# Substitutions in an antibody Fv against YuzD

Target, the putative disulfide oxidoreductase YuzD of Bacillus subtilis: MMKPVMLSVYGAENVCASCVNMPTAKDTYEWLEAALKRKYPNQPFEMQYIDIHEPPDNEHAKELAEKIRNDEYFYPLVLVEDKIVGEGNPKLKDVYEEMEKHGYTENR

Starting Fv, heavy and light chains: VH: EVQLVQSGAEVKKPGSSVKVSCKASGYNIIIYGTHWVRQAPGQGLEWIGEIVPMLGTLNYNQKFKDRATLTVDKSTSTAYMELSSLRSEDTAVYYCARRPLDEDYGKKLEIWGQGTLVTVSS VL: DIQMTQSPSSVSASVGDRVTITCKASQGIKNFLAWYQQKPGKSPKLLIYAASNLASGVPSRFSDSGSGTDFTLTISSLQPEDFATYFCQQGYGGTRTFGGGTKVEIK

The predicted pose of the binder on its target:
């Protein structure tokens, strides 16, 4: 049994009234969760959402959150383990390729 | 439970407009495509268009592009289809249907609303 | 637009019969074909997608063959609940087109 891979989605809550109907970073999180569950239905993975204004207490997350706040990356920022697979909404192909490097295979 | 619940039947006069609602329950309407399909009495299925909020996509069947408007309200989890300049041949049952956004997108309309009968008569 | 020509328009069959329905696209659509079942007064239900995959809960007596332009839905042993109208649908590119439908009736 391989260890579940961690996917991380870095984002911020939209506070703009005119942005109410726009996709958010949490929408990206839910999209990736749904797509990966369909692609790898019997191979568990973990996901986390990281608020760039309240990152968890570890140096990597704090550093990436700071870089996003400083406009060095676009959000949502999406990682598979420690590898960035998307700035903004990723291409699913790129996410799948990185998952498969970690031993995931499309369900047969 | 994942489902699509549509607004009730409507009777309209020629030249008017209709706005059909489609409430999505049990899922995030933003991360799926919502398609609209109609069926005239005793006839087959006719695609009107799709809206994909996650991708910013609006695609219309060319036949309807000047008269149809598709929107989504995230706060109420509701998709809308508005058809203007109604004619008698627009009498049909109007369906909404959900599509996933996977790599194989565009291949399946997996969950359908119950349909909304719109009757256009003088 | 990609036209979908579906035949026959109707078929009369008995329980246990093998039923085949064909769908022809006016141009190549790879495997981007779906089949739907519709009973009177109900919305369509997805049966098959990507030309070969059964939707969840669909019995194995339903199958599809073909690719490109010519596709066939087969019901290997017709059951009482299978009397319905069947539609193919292409999903190639940015548009969707349905076949004209095939009504499967009890004889």
């Amino acid at each position: 049994m391989m260890k579940p891979v961690m996917l991380s989605v870095y984002g911020a809550e939209n506070v703009c009234a005119s942005c109410v109907n726009m996709p958010t970073a949490k929408d990206t999180y839910e999209w990736l969760e749904a797509a990966l569950k369909r692609k790898y239905p019997n191979q568990p993975f973990e996901m986390q959402y990281i608020d760039i204004h309240e990152p968890p207490d570890n140096e990597h997350a704090k550093e990436l959150a700071e870089k996003i706040r400083n406009d060095e990356y676009f959000y949502p920022l999406v990682l598979v383990e420690d590898k960035i697979v998307g700035e903004g909404n990723p291409k699913l192909k790129d996410v799948y390729e990185e998952m498969e490097k970690h031993g995931y295979t499309e369900n047969r | 439970e994942v489902q699509l619940v549509q607004s009730g039947a409507e009777v309209k006069k020629p030249g008017s407009s209709v706005k059909v609602s489609c409430k999505a329950s049990g899922y995030n309407i933003i991360i799926y495509g919502t398609h609209w399909v109609r069926q005239a009495p005793g006839q087959g299925l006719e695609w009107i268009g799709e809206i994909v909020p996650m991708l910013g996509t609006l695609n219309y069947n060319q036949k309807f592009k000047d008269r149809a408007t598709l929107t989504v309200d995230k706060s109420t989890s509701t998709a809308y289809m508005e058809l203007s300049s109604l004619r008698s041949e627009d009498t049909a049952v109007y369906y909404c249907a959900r599509r996933p956004l996977d790599e194989d997108y565009g291949k399946k309309l997996e969950i359908w609303g119950q349909g909304t009968l719109v009757t256009v008569s003088s | 637009d990609i036209q979908m020509t579906q035949s026959p328009s109707s078929v009369s069959a008995s329980v246990g019969d093998r039923v085949t329905i064909t769908c022809k696209a006016s141009q190549g659509i790879k495997n981007f074909l779906a089949w739907y079942q519709q009973k009177p007064g109900k919305s369509p239900k997805l049966l098959i997608y990507a030309a070969s995959n059964l939707a969840s809960g669909v019995p194995s007596r339903f199958s599809d063959s073909g690719s490109g332009t010519d596709f066939t839905l087969t019901i290997s042993s017709l059951q009482p609940e299978d009397f319905a109208t069947y539609f193919c649908q292409q999903g190639y590119g940015g548009t969707r087109t349905f076949g004209g439908g095939t009504k499967v009736e009890i004889k």

Numbering runs sequentially along each chain, without an antibody scheme. Binder residues are marked heavy or light; unmarked residues are the target's. All structures and binding outcomes were computed, not measured.

The site centred on a helical surface bearing acidic D27 and E30, aromatic W31 and basic R38. In CDR-H1, heavy N28 hydrogen-bonded to D27 and E30, and heavy Y32 to R38. Heavy I30, heavy I31 and, from CDR-H2, heavy M54 covered the patch from P23 to W31. Salt bridges joined heavy K74 in the framework to D27, and heavy D102 in CDR-H3 to R38. Each mutant was made from, and compared with, the best design so far, the incumbent.

## Heavy L to Y at position 101

Heavy L101 in CDR-H3 grazed W31, R38 and L92. With tyrosine, predicted affinity fell sharply. No reliable pose emerged, perhaps because the larger ring did not fit.

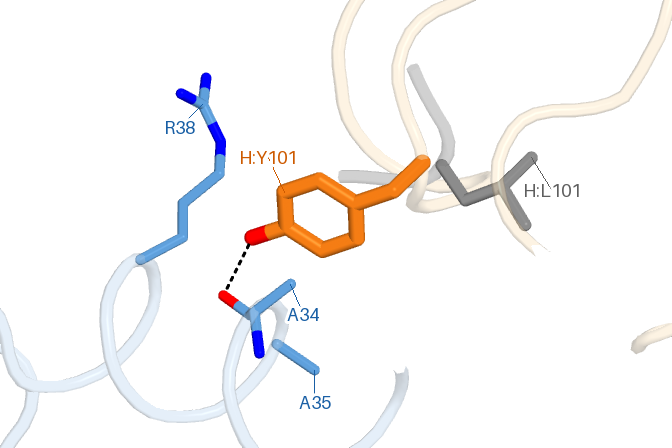
Heavy L to Y at 101 near A34, A35 and R38, with the old binder overlaid on the new pose (old side chain gray, new orange, target blue). Each close-up shows one of several predicted models, with close polar atoms joined by dashes; some don't hold up in repeat predictions, and the text doesn't count them.

## Heavy I to D at position 30, M to Y at 54 and D to F at 102

Heavy I30 lay against P23 and D27, heavy M54 against D27, T28 and W31, and heavy D102 paired with R38. The mutant was predicted to bind far worse and could not be placed confidently. Repulsion from D27 or a lost salt bridge was plausible, but neither was isolated.

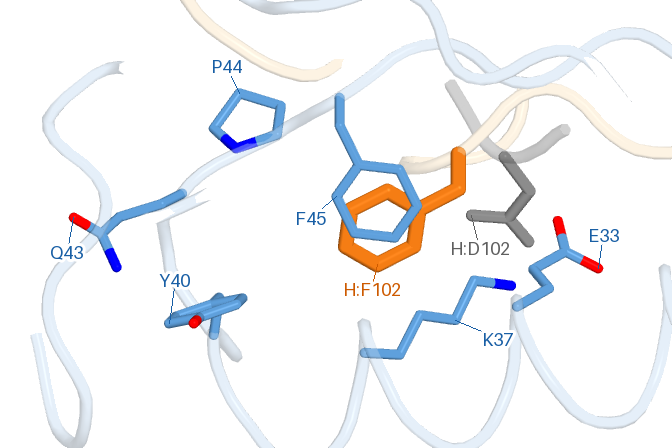
Heavy D to F at 102 near E33, K37 and Y40, with the old binder overlaid.

## Heavy E to M at position 103

Heavy E103 in CDR-H3 only brushed K93. Methionine was predicted to destabilize the complex greatly, and the pose became uncertain. So faint a contact did not explain the loss.

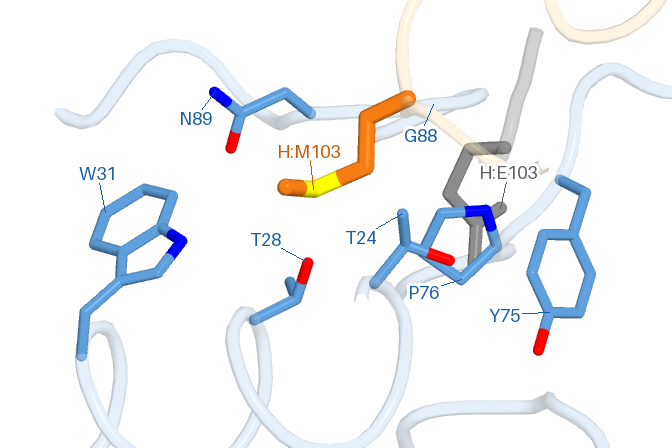
Heavy E to M at 103 near T28, W31 and Y75, with the old binder overlaid.

## Heavy N to K at position 28

Heavy N28 hydrogen-bonded to D27 and E30. Lysine left predicted affinity about level and was not kept. It formed a salt bridge with E30, which may have offset the lost hydrogen bonds.

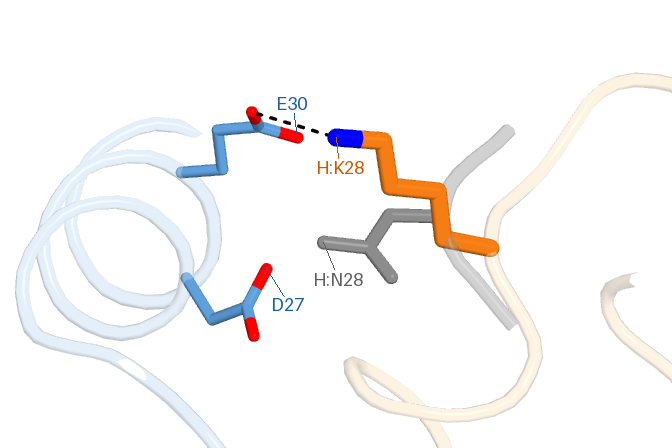
Heavy N to K at 28, beside D27 and E30.

## Heavy M to I at position 54

Heavy M54 rested on D27, T28 and W31. Isoleucine was predicted to strengthen binding, and this mutant became the incumbent. Heavy I54 retained D27 and W31 and added a backbone hydrogen bond to N89, while heavy L55 settled against W31. The branched side chain may have seated the loop better in this background.

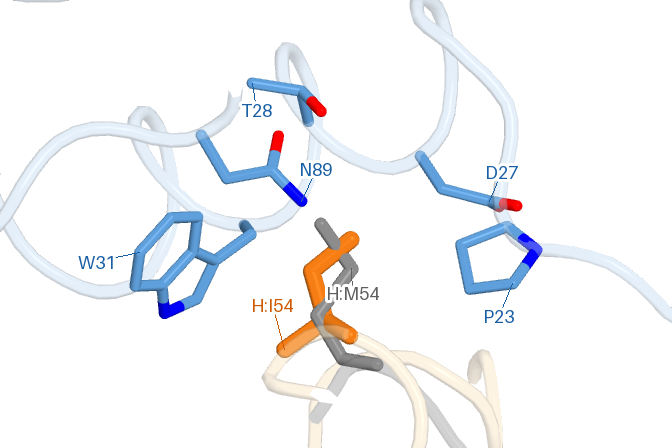
Heavy M to I at 54, among D27, T28, W31 and N89.

## Heavy K to R at position 107

Heavy K107 in CDR-H3 had no lasting target contact. The arginine mutant was predicted to bind worse. Arginine made none either, and gains elsewhere, including a hydrogen bond from heavy Y105 to E106, left the decline unexplained.

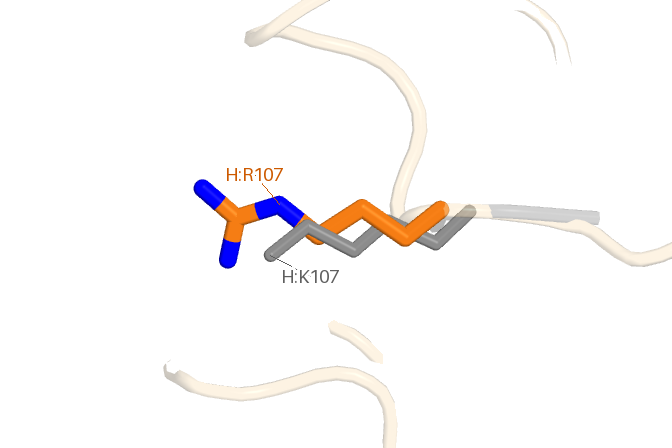
Heavy K to R at 107, with no target residue nearby.

## Heavy D to E at position 102, E to Y at 103 and Y to E at 105

Heavy D102 paired with R38, heavy E103 grazed K93 and Y96, and heavy Y105 had no steady partner. Predicted affinity fell steeply. Of the new residues, only heavy E102 engaged the target, meeting L92 and Y96 instead of R38. Heavy R98 now lay near R38, so unbalanced positive charge may have contributed.

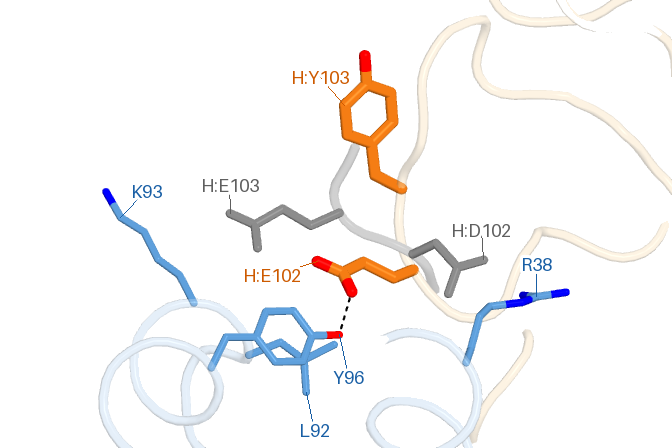
Heavy D to E at 102 and E to Y at 103, with R38, L92, K93 and Y96.

## Heavy I to L at position 30

Heavy I30 packed against P23 and D27. Leucine was predicted to bind about equally well and was not adopted. It only skimmed these residues, but heavy I54 reached P23, possibly compensating.

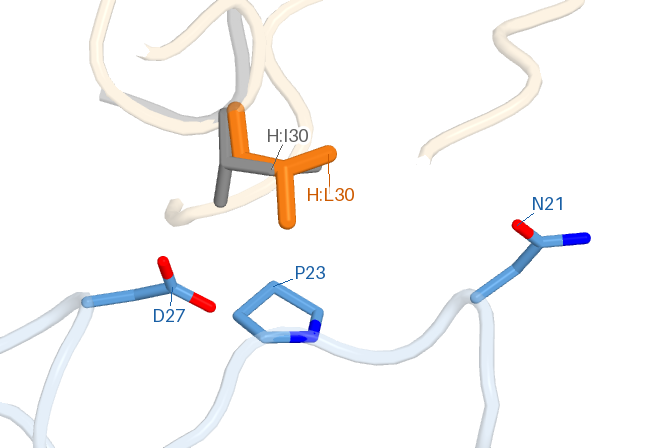
Heavy I to L at 30, beside N21, P23 and D27.

## Heavy I to F at position 54

Heavy I54 touched D27 and W31 and bonded through its backbone to N89. Phenylalanine was predicted to weaken binding. The ring added P23 and T28, but the N89 bond disappeared, as did the packing of heavy I30 on P23 and heavy L55 on W31. Its bulk probably displaced its neighbours.

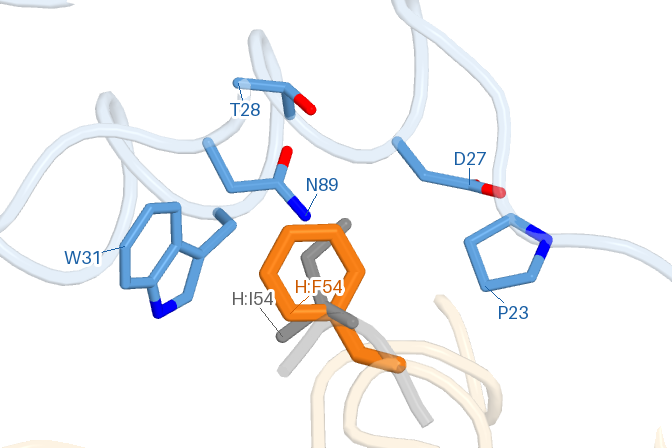
Heavy I to F at 54, among P23, D27, T28, W31 and N89.

## Heavy I to H at position 31, D to E at 102 and Y to W at 105

Heavy I31 lay across D27, E30 and W31, heavy D102 paired with R38, and heavy Y105 lacked a steady contact. Predicted affinity fell. Heavy E102 kept the salt bridge and heavy W105 found no partner. Heavy H31 lost D27 and heavy N28 lost its hydrogen bonds, suggesting a disturbed CDR-H1, though no substitution was isolated.

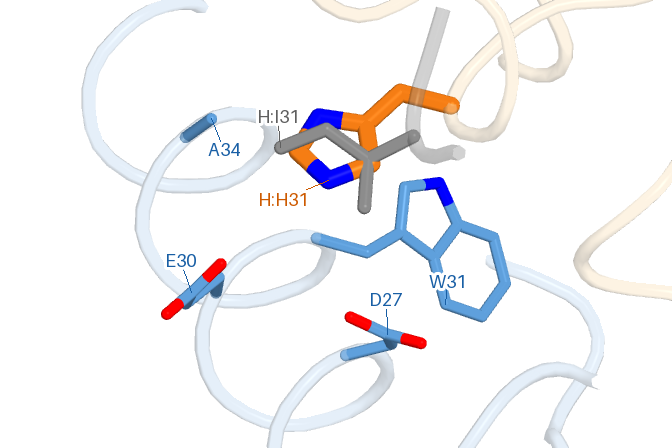
Heavy I to H at 31, with D27, E30, W31 and A34.

## Heavy N to K at position 28, I to S at 54 and P to D at 100

Heavy N28 bonded to D27 and E30, heavy I54 met D27, W31 and N89, and heavy P100 brushed R38. The mutant was predicted to bind much worse and had no dependable pose. Lysine alone had been tolerated earlier, so lost packing on W31 or a loosened CDR-H3 seemed likelier causes.

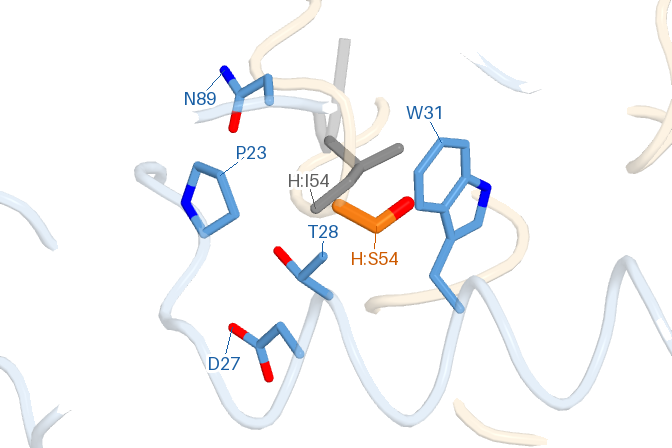
Heavy I to S at 54, with D27, W31 and N89.

## Heavy P to I at position 53, I to F at 54 and E to I at 103

Heavy P53 grazed P23, heavy I54 met D27, W31 and N89, and heavy E103 skimmed K93 and Y96. The substitutions were predicted to destabilize the complex. Yet heavy I53 packed against P23, heavy F54 spread across its patch, and heavy I103 covered L92, K93 and Y96. As with phenylalanine alone, heavy L55 left W31 and the N89 bond vanished, perhaps outweighing the added packing.

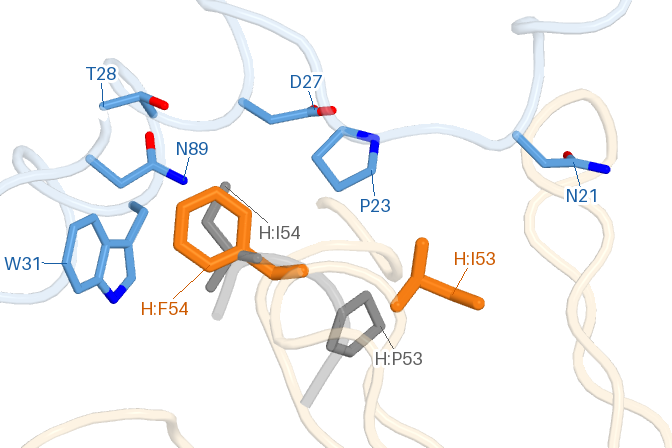
Heavy P to I at 53 and I to F at 54, with P23, D27, W31 and N89.

## Heavy I to R at position 30

Heavy I30 sat on P23 and D27. With arginine, predicted affinity fell sharply. Heavy R30 left P23 and formed a salt bridge with D27, while heavy K74 lost its own and heavy I54 lost its N89 bond. The new charge apparently just displaced an existing partner.

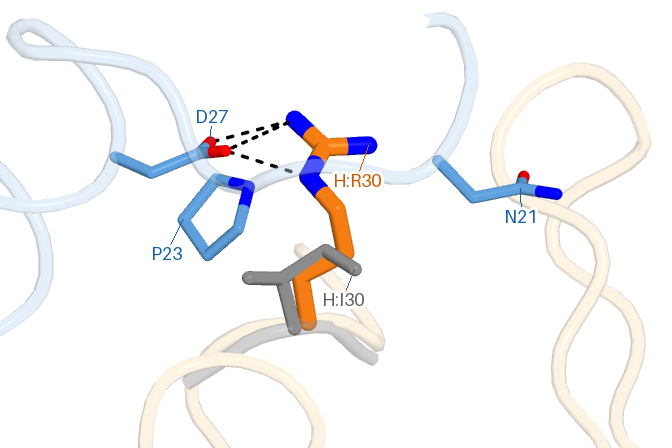
Heavy I to R at 30, beside N21, P23 and D27.

## Heavy I to L at position 31

Heavy I31 packed against D27, E30 and W31. Leucine was predicted to weaken binding greatly, and no trustworthy pose remained. Since these residues are isomers, the site probably depended on side-chain shape.

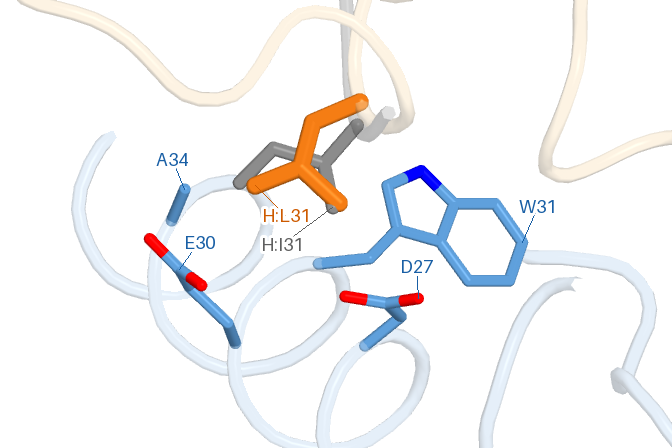
Heavy I to L at 31, with D27, E30, W31 and A34.

## Heavy V to A at position 52 and K to R at 107, light G to S at 91

Heavy V52 in CDR-H2, heavy K107 and light G91 in CDR-L3 all lacked steady target contacts. Predicted affinity rose slightly, making this mutant the incumbent. The new residues also lacked them, but the heavy L101 backbone gained a hydrogen bond to W31, suggesting an indirect effect on loop shape. Arginine alone had been unfavorable, and no single substitution could be credited.

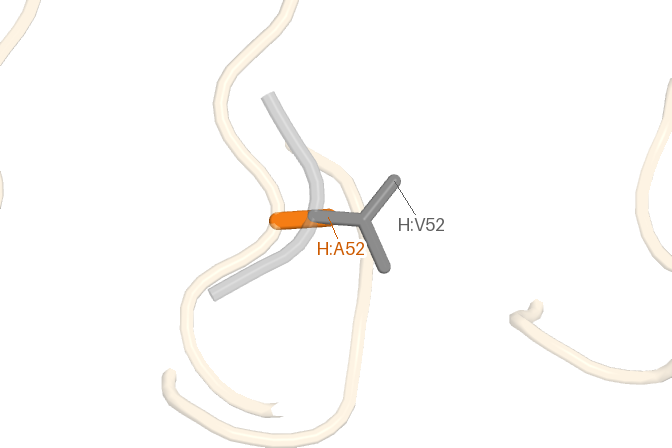
Heavy V to A at 52, with no target residue nearby.

## Light L to F at position 33

Light L33 in CDR-L1 had no steady target partner. Predicted affinity was essentially unchanged, and the incumbent stayed. Phenylalanine found no partner either, and a new salt bridge from heavy E103 to R108 brought no evident benefit.

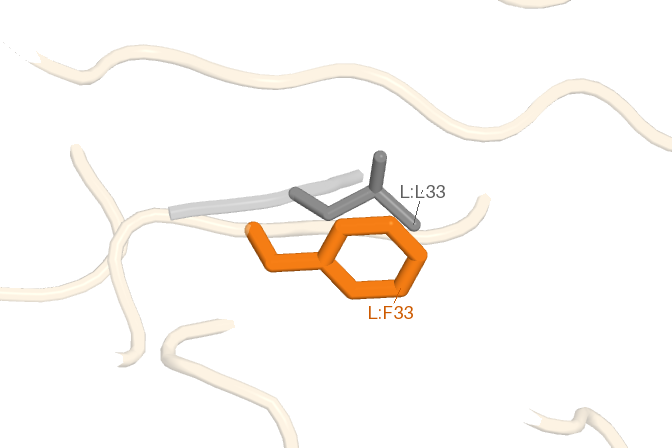
Light L to F at 33, with no target residue nearby.

## Heavy Y to D at position 105

Heavy Y105 by now lay against R38 and hydrogen-bonded to E106. The aspartate mutant was predicted to bind about as well and was not kept. Heavy D105 lost those contacts, suggesting that they were dispensable here.

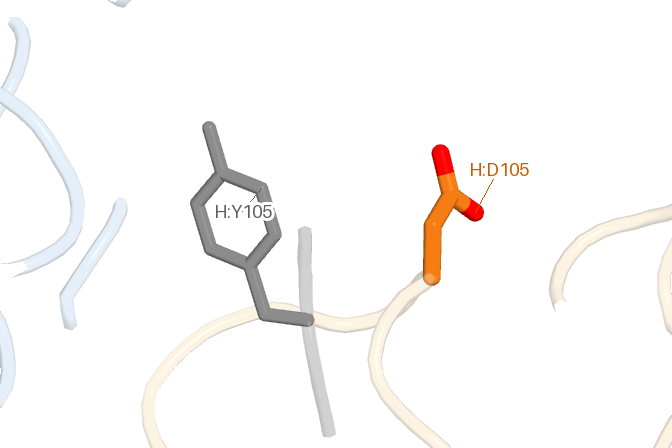
Heavy Y to D at 105, with the old binder overlaid and no target residue nearby.

## Heavy I to M at position 54

Heavy I54 packed against D27, W31 and N89 and bonded to N89. Restoring methionine was predicted to stabilize the complex, and the mutant became the incumbent. Heavy M54 spanned P23, D27, T28 and W31, while heavy P100 packed against R38 and heavy Y105 bonded to its backbone. The earlier preference had reversed, perhaps because the intervening substitutions, including nearby heavy A52, let the flexible side chain fit better.

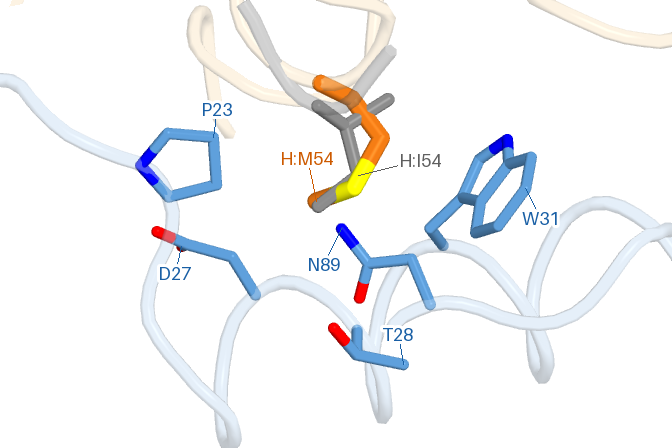
Heavy I to M at 54, among P23, D27, T28, W31 and N89.

## Light L to F at position 33, with heavy M54

Light L33 still made no lasting target contact. This time phenylalanine was predicted to weaken binding. It remained off the target, but heavy Y32 and heavy Y105 lost their hydrogen bonds to R38, possibly through a shift passed between the chains.

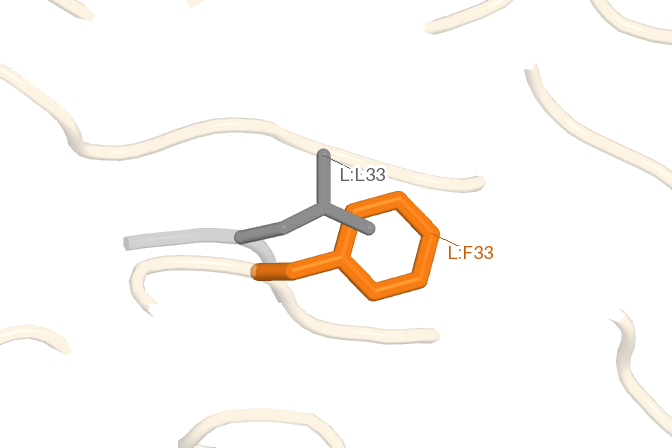
Light L to F at 33, with no target residue close enough to draw.

## What the predictions favor

The best design overall: VH: EVQLVQSGAEVKKPGSSVKVSCKASGYNIIIYGTHWVRQAPGQGLEWIGEIAPMLGTLNYNQKFKDRATLTVDKSTSTAYMELSSLRSEDTAVYYCARRPLDEDYGRKLEIWGQGTLVTVSS VL: DIQMTQSPSSVSASVGDRVTITCKASQGIKNFLAWYQQKPGKSPKLLIYAASNLASGVPSRFSDSGSGTDFTLTISSLQPEDFATYFCQQSYGGTRTFGGGTKVEIK

It carried heavy V to A at position 52, heavy K to R at 107 and light G to S at 91. It was predicted to bind far better than the starting Fv, with a confidently modelled interface.

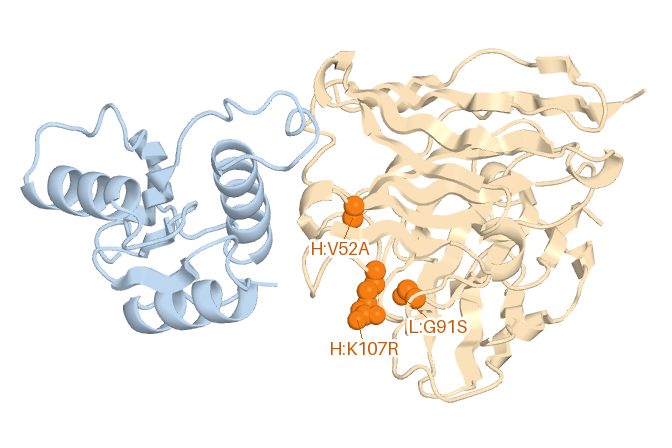
The final complex, with the target pale blue, the binder pale orange and side chains changed from the start as orange spheres.

The predictions favor aliphatic packing on the patch from P23 to W31: isoleucine at heavy 31, isoleucine or leucine at heavy 30, and methionine or isoleucine at heavy 54, depending on the surrounding sequence. Polar partners belong around it: asparagine or lysine at heavy 28 for E30, heavy K74 for D27, and heavy Y32 and heavy D102 for R38. In the final model, heavy D104 also paired with K39, and light N53 bonded to R108.

The predictions disfavor arginine at heavy 30, leucine at heavy 31, phenylalanine at heavy 54, tyrosine at heavy 101 and methionine at heavy 103. Extra contacts often failed to raise predicted affinity, especially when existing ones were lost, and a substitution is worth retesting once the sequence around it has changed.